Point mutations in a nanobody against a Sporosarcina arginine phosphatase

A methionine on a surface helix marked the site studied on the low molecular weight protein arginine phosphatase from Sporosarcina. The binder, a 126-residue nanobody, approached this helix and the neighbouring loops with all three complementarity-determining regions (CDRs). Every structure and every effect on binding reported here was computed, not measured.

Target sequence: MNICFICTGNTCRSPLAEGILKSKQLEGVSVRSAGLYATDGVLISNHSRYLLEKHGMPVTPTSRRFKDRDLAWADLILTMTVAHRDMLRIAVPNESNKILTLKEYVGAAEYDVQDPYGGNPEVYQQTFEELSDQIDVLARKLMGEQK

Starting binder sequence: QVQLQESGGGLVQAGGSLRLSCAASGNTRSIFLMGWYRQAPGKERELVASILFTDLTNYADSVKGRFTISRDNAKNTVYLQMNSLKPEDTAVYYCAARIGRIGSDGSIRLDQATYWGQGTQVTVSS

A model of the two together, with the target as the first chain:
């Protein structure tokens, strides 16, 4: 199961999501992230890197732009917002069934993960906690939750 | 907000080639997707090819391997190279664009409208 998380710049939200899911070491699950408006090789937010390091989670230190090879690689594309999802679905309508928001996929009532960009450490902590909660549900879903 | 002008249509024999161009003007920085649609008489408009600003491409099955979409960002222009043309490719070809904005907070807002050119006729004779 190949999973790609998508946000705008791949510096704030999707690196957190990638590190959190990788830290669960799920058998048969491969994880990456990218940004629709990313520049390859930009350092991720210091806040995002700090949070991952603080929790002993894997860090992918630089951003990357979403490319057609990522689309081909992914079995599931999980976007941070409805707008990201819709942009990709409009571009590749035949692939729409594998393109969802993270929160939609896990059955949350609200589909968007707020962008902490420009925020203080508390805003990043809140985003980390939200992603952790949603990715806990994702992990259970991926492993075929038994009850 | 965005104007699209197609060119390059015409009459060509089966097996021949044409190259369509679509020049965008106006609010071109907000374009995230451009593409080509076609409409034969009595049929619905159908997607032929599209290109995302990241160069991700999408093609209808009927044209894969024969048509190639590309873009020139400096000219805000998208091209459709059509090779091995068949009579069933005969249609009016329309350029289309979708726009969206990125806010300073990283948010994305998509315009719900599709922006269309006026169309260019492609006729493939047997």
């Amino acid at each position: 199961m190949n999973i790609c998380f998508i946000c705008t710049g791949n510096t704030c939200r999707s690196p957190l999501a990638e590190g959190i899911l990788k830290s669960k070491q799920l058998e048969g699950v491969s994880v990456r992230s990218a940004g629709l408006y990313a520049t390859d090789g930009v350092l991720i937010s210091n806040h995002s890197r700090y949070l991952l390091e603080k929790h002993g989670m894997p860090v992918t230190p630089t951003s990357r732009r979403f490319k057609d090879r990522d689309l081909a690689w992914a079995d599931l594309i999980l976007t941070m917002t409805v707008a990201h999802r819709d942009m990709l679905r409009i571009a590749v309508p035949n692939e729409s069934n594998k393109i969802l928001t993270l929160k939609e996929y896990v059955g949350a009532a609200e589909y968007d993960v707020q962008d902490p960009y420009g925020g203080n450490p508390e805003v990043y902590q809140q985003t980390f906690e939200e992603l952790s909660d949603q990715i806990d549900v994702l992990a259970r879903k991926l492993m075929g939750e038994q009850k | 907000q965005v104007q699209l002008q197609e060119s390059g249509g015409g009459l060509v024999q089966a097996g021949g080639s044409l190259r369509l161009s679509c020049a965008a003007s106006g609010n071109t920085r907000s374009i995230f997707l451009m593409g080509w649609y076609r409409q034969a008489p009595g049929k619905e408009r159908e997607l032929v090819a599209s290109i995302l600003f990241t160069d991700l491409t999408n093609y209808a099955d009927s044209v894969k391997g024969r048509f190639t979409i590309s873009r020139d960002n400096a000219k805000n222009t998208v091209y459709l190279q059509m090779n091995s043309l068949k009579p069933e490719d005969t249609a009016v070809y329309y350029c289309a664009a979708r726009i969206g904005r990125i806010g300073s907070d990283g948010s994305i807002r998509l315009d719900q409208a599709t922006y269309w050119g006026q169309g260019t006729q492609v006729t493939v004779s047997s």

Residues were numbered sequentially along each chain, not by an antibody scheme. In the starting model, binder F32 and L33 of CDR1 lay against the helix carrying that methionine, target M87, along with target I90 and A91. CDR2 reached from this helix to the target loops containing L36, Y37 and R65, while CDR3 met both the helix and target Y37. Each mutant was made from the running best and compared with it. All mutations were in the binder.

The first mutant carried L56F in CDR2, where the leucine touched target D68, L71 and V92. The mutation was predicted to weaken binding. The phenylalanine kept those neighbours and added target F66 and K67, while binder L47 reached target P93 and binder N58 formed a hydrogen bond to the backbone of target A91. The extra contacts did not explain the loss, although a large ring may have been poorly suited to the charged K67 and D68.

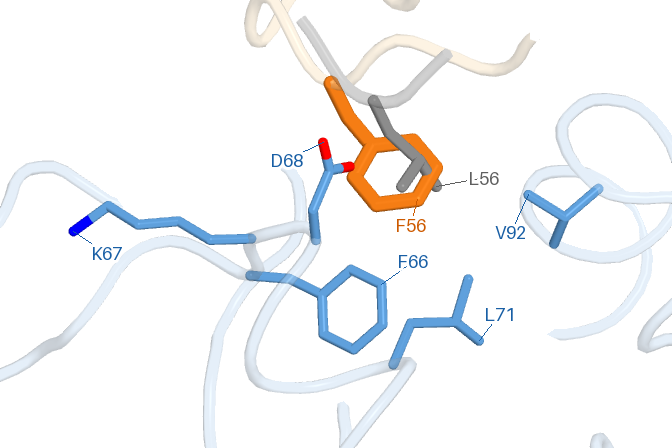
L56F beside target F66, K67, D68, L71 and V92, with the old side chain in gray, the new one in orange and target residues in blue. These views use one predicted model apiece and draw its polar contacts as dashes; the text counts only contacts that most of the models share.

R98H altered a CDR3 arginine that rested against target I90. For this binder, the mutation was predicted to hinder binding severely. The mutant could not be placed reliably on the target, so its contacts were unknown. Histidine is shorter than arginine and mostly uncharged, and either difference may have mattered.

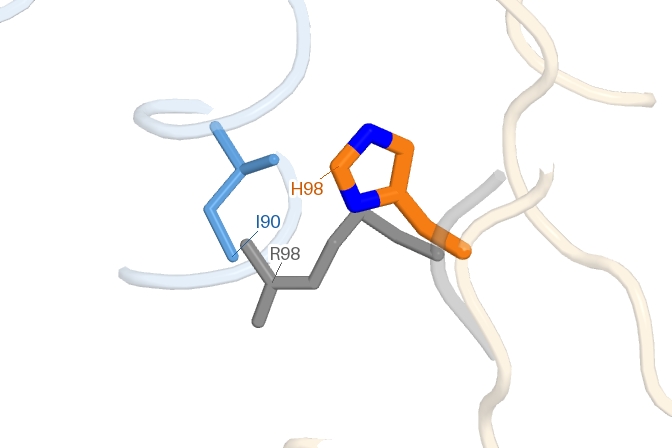
R98H with target I90.

Q112G removed a CDR3 side chain that had no consistent contact with the target. Relative to the running best, it seemed to disfavor complex formation in the model. The glycine made no lasting contact either. Any cause was probably indirect, such as greater flexibility of the loop.

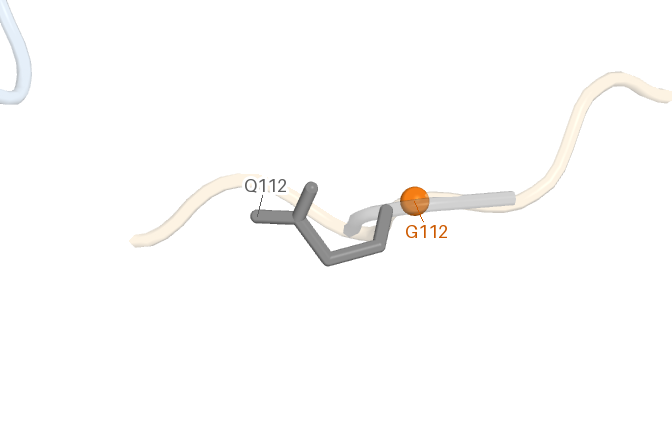
Q112G, with no target residue near enough to be drawn.

I102F replaced a CDR3 isoleucine that lay against target Y37. It left predicted binding essentially unchanged. The phenylalanine contacted target M87 instead, suggesting an even exchange of one hydrophobic contact for another. The starting design remained the running best.

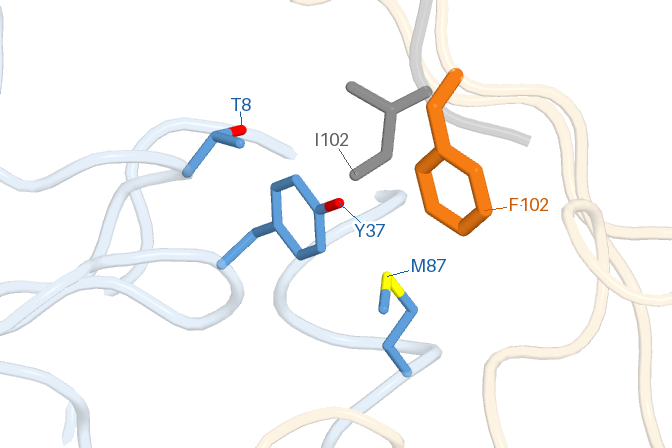
I102F with target T8, Y37 and M87.

L52F/L56V changed two CDR2 leucines, the first touching target A91 and the second target D68, L71 and V92. The pair was predicted to help binding and became the running best. Binder F52 spanned target L36, M87, L88 and A91, and binder V56 lay along target F66, K67 and D68. Binder T54 also gained a hydrogen bond to the backbone of target F66. The ring plausibly filled a hydrophobic hollow, and the smaller valine may have let CDR2 settle closer, but neither mutation was tested alone.

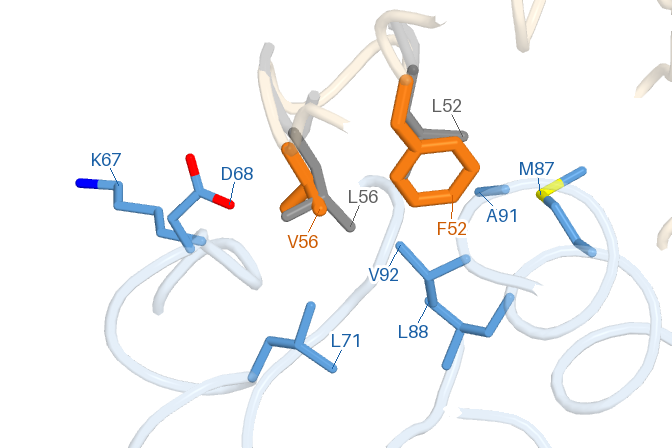
L52F/L56V with target K67, D68, L71, M87, L88, A91 and V92.

G100V added a side chain to a CDR3 glycine that only grazed target Y37. It seemed to favor complex formation in the model and was carried forward. The valine met target M87, binder L110 reached target A83, and the backbone of binder F53 formed a hydrogen bond with target R65. Binder R71 also came near R65, a potentially repulsive pairing. Covering more of the methionine, and perhaps stiffening the loop, likely outweighed that cost.

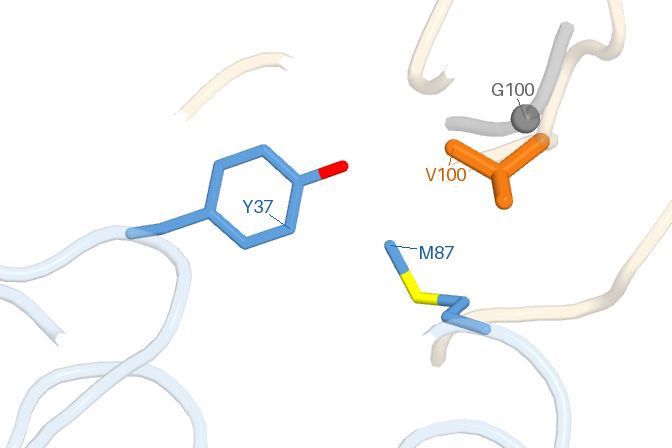
G100V with target Y37 and M87.

F53Y added a hydroxyl to the CDR2 ring that touched target L36, Y37 and M87, at the residue whose backbone bonded to target R65. The mutation sharply weakened predicted binding. Of these partners the tyrosine kept only Y37, although the backbone of binder T57 gained a hydrogen bond to target D68. A polar tip may have been difficult to accommodate among nonpolar side chains.

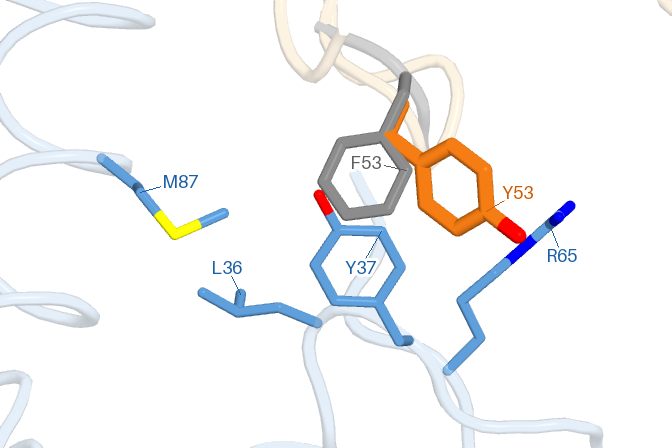
F53Y with target L36, Y37, R65 and M87.

R98L returned to the CDR3 arginine, which by then only brushed target I90. It was predicted to hinder binding greatly. The leucine made the same marginal contact, so the interface offered no explanation. Together with R98H, this suggested that the arginine's length or charge served another purpose, possibly supporting the shape of CDR3.

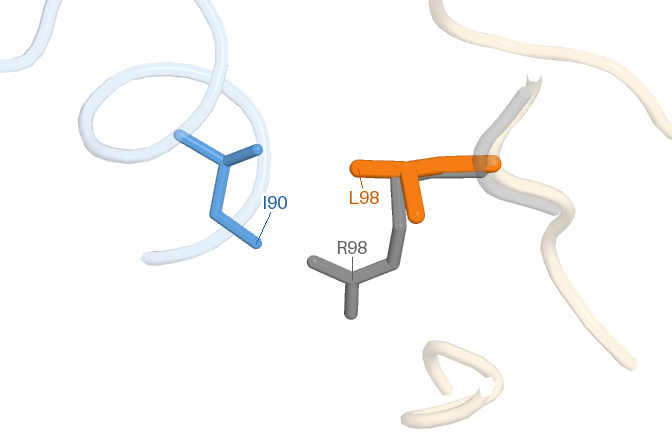
R98L with target I90.

F53W enlarged the ring that met target L36, Y37 and M87, again at the residue bonded through its backbone to target R65. Relative to the running best, it seemed to disfavor formation of the modelled complex. The tryptophan retained L36 and Y37 and formed a hydrogen bond to the L36 backbone, but lost M87 and R65. Like tyrosine, it was larger than phenylalanine and carried a polar group, and its new bond may have offset only part of that burden.

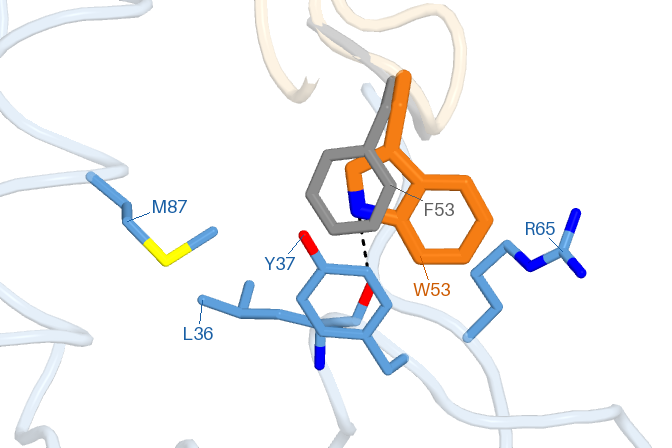
F53W with target L36, Y37, R65 and M87.

L110Y replaced a CDR3 leucine lying on target A83, D86 and M87. The mutation was predicted to weaken binding substantially. The tyrosine touched only D86, and although binder I108 picked up target M87, the bond between binder F53 and target R65 disappeared. The ring was probably too bulky to sit against this part of the helix.

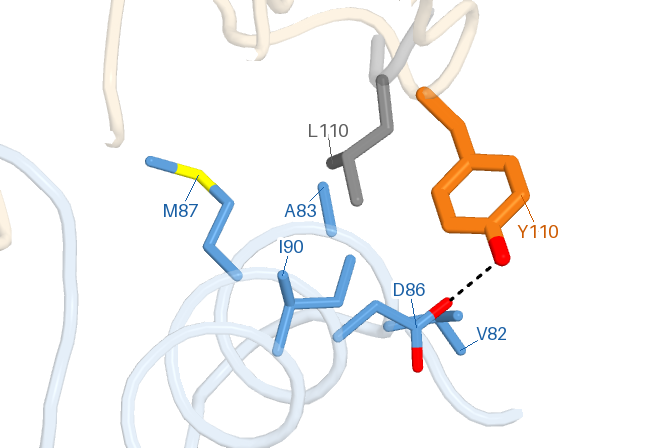
L110Y with target V82, A83, D86, M87 and I90.

L110I changed the branching of the same leucine, whose partners were target A83, D86 and M87. For this binder, it helped predicted binding, and the mutant became the running best. The isoleucine kept D86 and M87 and exchanged A83 for target I90. A compact aliphatic side chain apparently suited the helix, and I90 offered it a larger nonpolar partner than alanine did.

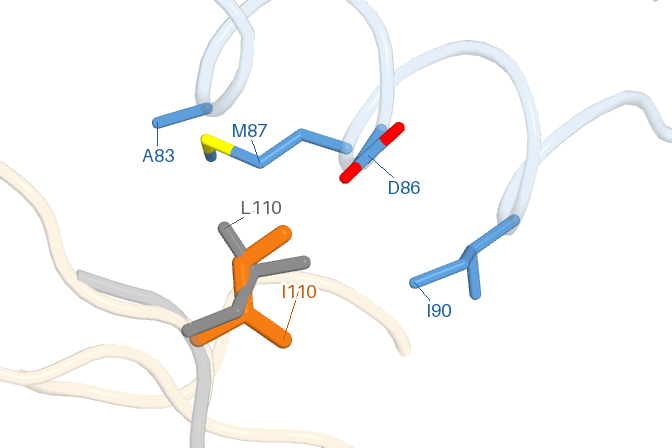
L110I with target A83, D86, M87 and I90.

T114V changed a CDR3 threonine with no persistent target contact. It seemed to leave computed complex formation largely unaffected and was not retained. The valine also stayed clear of the target, consistent with a swap of similar shapes outside the interface.

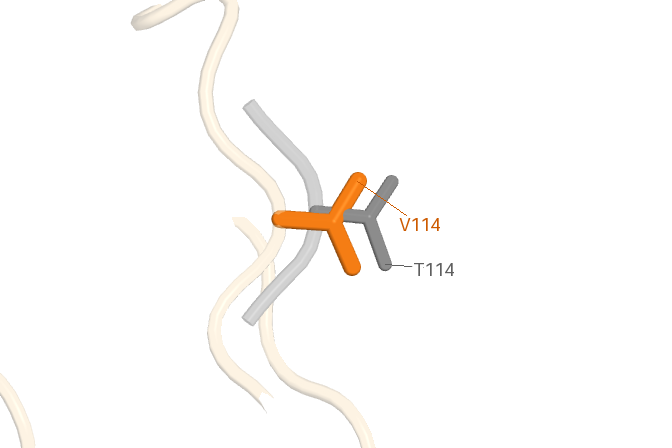
T114V, with no target residue within drawing range.

T54I replaced the CDR2 threonine that touched target L36 and R65 and formed a hydrogen bond to the backbone of target F66. The mutation weakened predicted binding. The isoleucine only skimmed R65, and the bond from binder F53 to R65 was lost. Binder D55 gained contact with target K67, and binder R71 no longer lay near R65. The threonine hydroxyl had probably anchored CDR2 in a way that a hydrocarbon side chain could not.

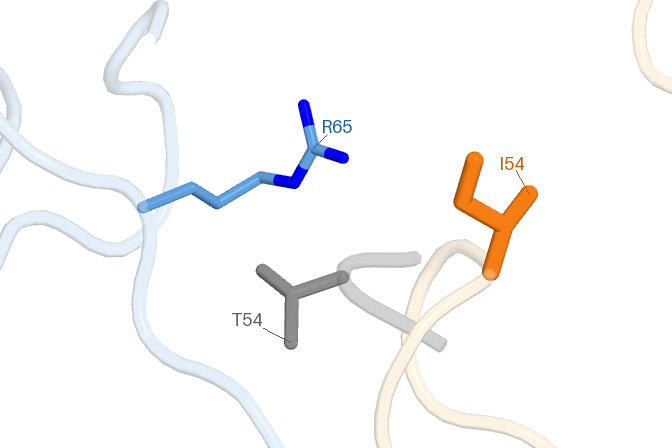
T54I with target R65, showing the old binder laid onto the new pose.

F52V shrank the CDR2 side chain that spanned target L36, M87, L88 and A91. It was predicted to hinder binding strongly. The valine reached only A91, presumably leaving the hollow unfilled. This supported the value of a large side chain at position 52, though it did not establish how much L56V had contributed earlier.

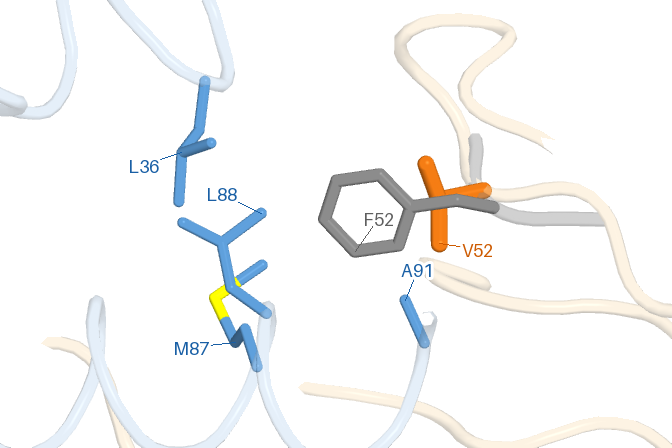
F52V with target L36, M87, L88 and A91.

F53L substituted an aliphatic side chain for the ring that contacted target L36, Y37 and M87, at the position with the backbone bond to target R65. Relative to the running best, it seemed to favor complex formation in the model and was kept. The leucine held L36 and Y37 but gave up M87 and the R65 bond, so those losses alone could not explain the tyrosine and tryptophan results. Binder D55 formed a salt bridge with target R65, binder T54 rested against target F66, and binder R71 was no longer close to R65. A smaller, wholly nonpolar residue may have allowed CDR2 to adopt this better charge arrangement.

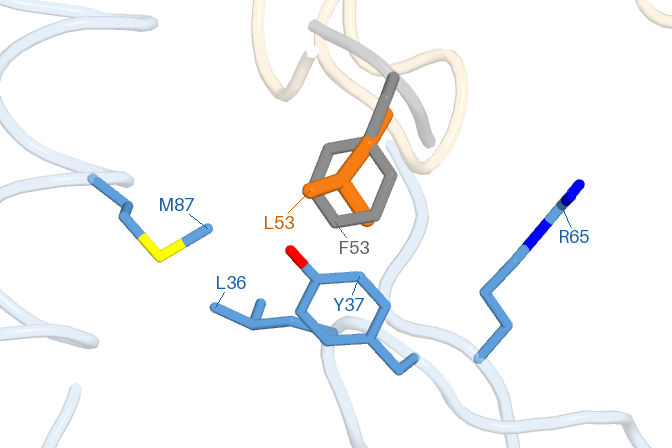
F53L with target L36, Y37, R65 and M87.

The best design overall carried L52F/F53L/L56V/G100V/L110I. Its predicted binding was far better than that of the starting design, and its interface was modelled with confidence.

Final binder sequence: QVQLQESGGGLVQAGGSLRLSCAASGNTRSIFLMGWYRQAPGKERELVASIFLTDVTNYADSVKGRFTISRDNAKNTVYLQMNSLKPEDTAVYYCAARIVRIGSDGSIRIDQATYWGQGTQVTVSS

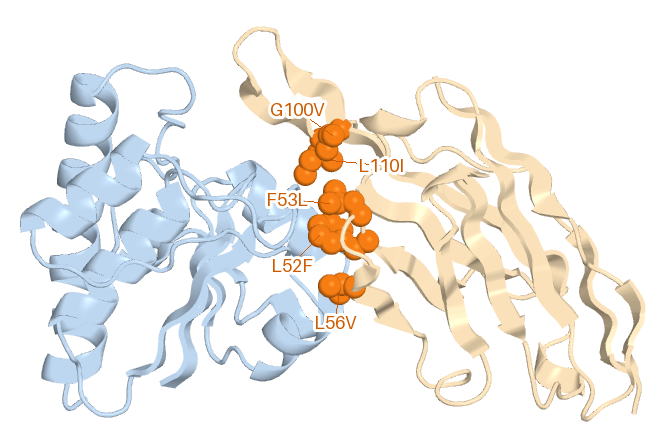
The whole final complex, with the target in pale blue, the binder in pale orange and side chains that differ from the start as orange spheres.

Overall, the predictions favored nonpolar cover over target M87, I90 and A91. This came from a large aromatic residue at binder position 52, compact aliphatic residues at 100 and 110, and the untested F32 and L33. Along the target loops, they favored leucine at binder position 53 against L36 and Y37, and threonine at 54 to bond with the F66 backbone. In the final model, binder D55 paired with target R65 and the backbone of binder T57 bonded to target D68, while valine at 56 was supported only together with F52. The predictions disfavored a small residue at binder position 52, tyrosine or tryptophan at 53, isoleucine at 54, phenylalanine at 56 and tyrosine at 110. They also favored keeping binder R98 and Q112, although neither had much direct contact with the target.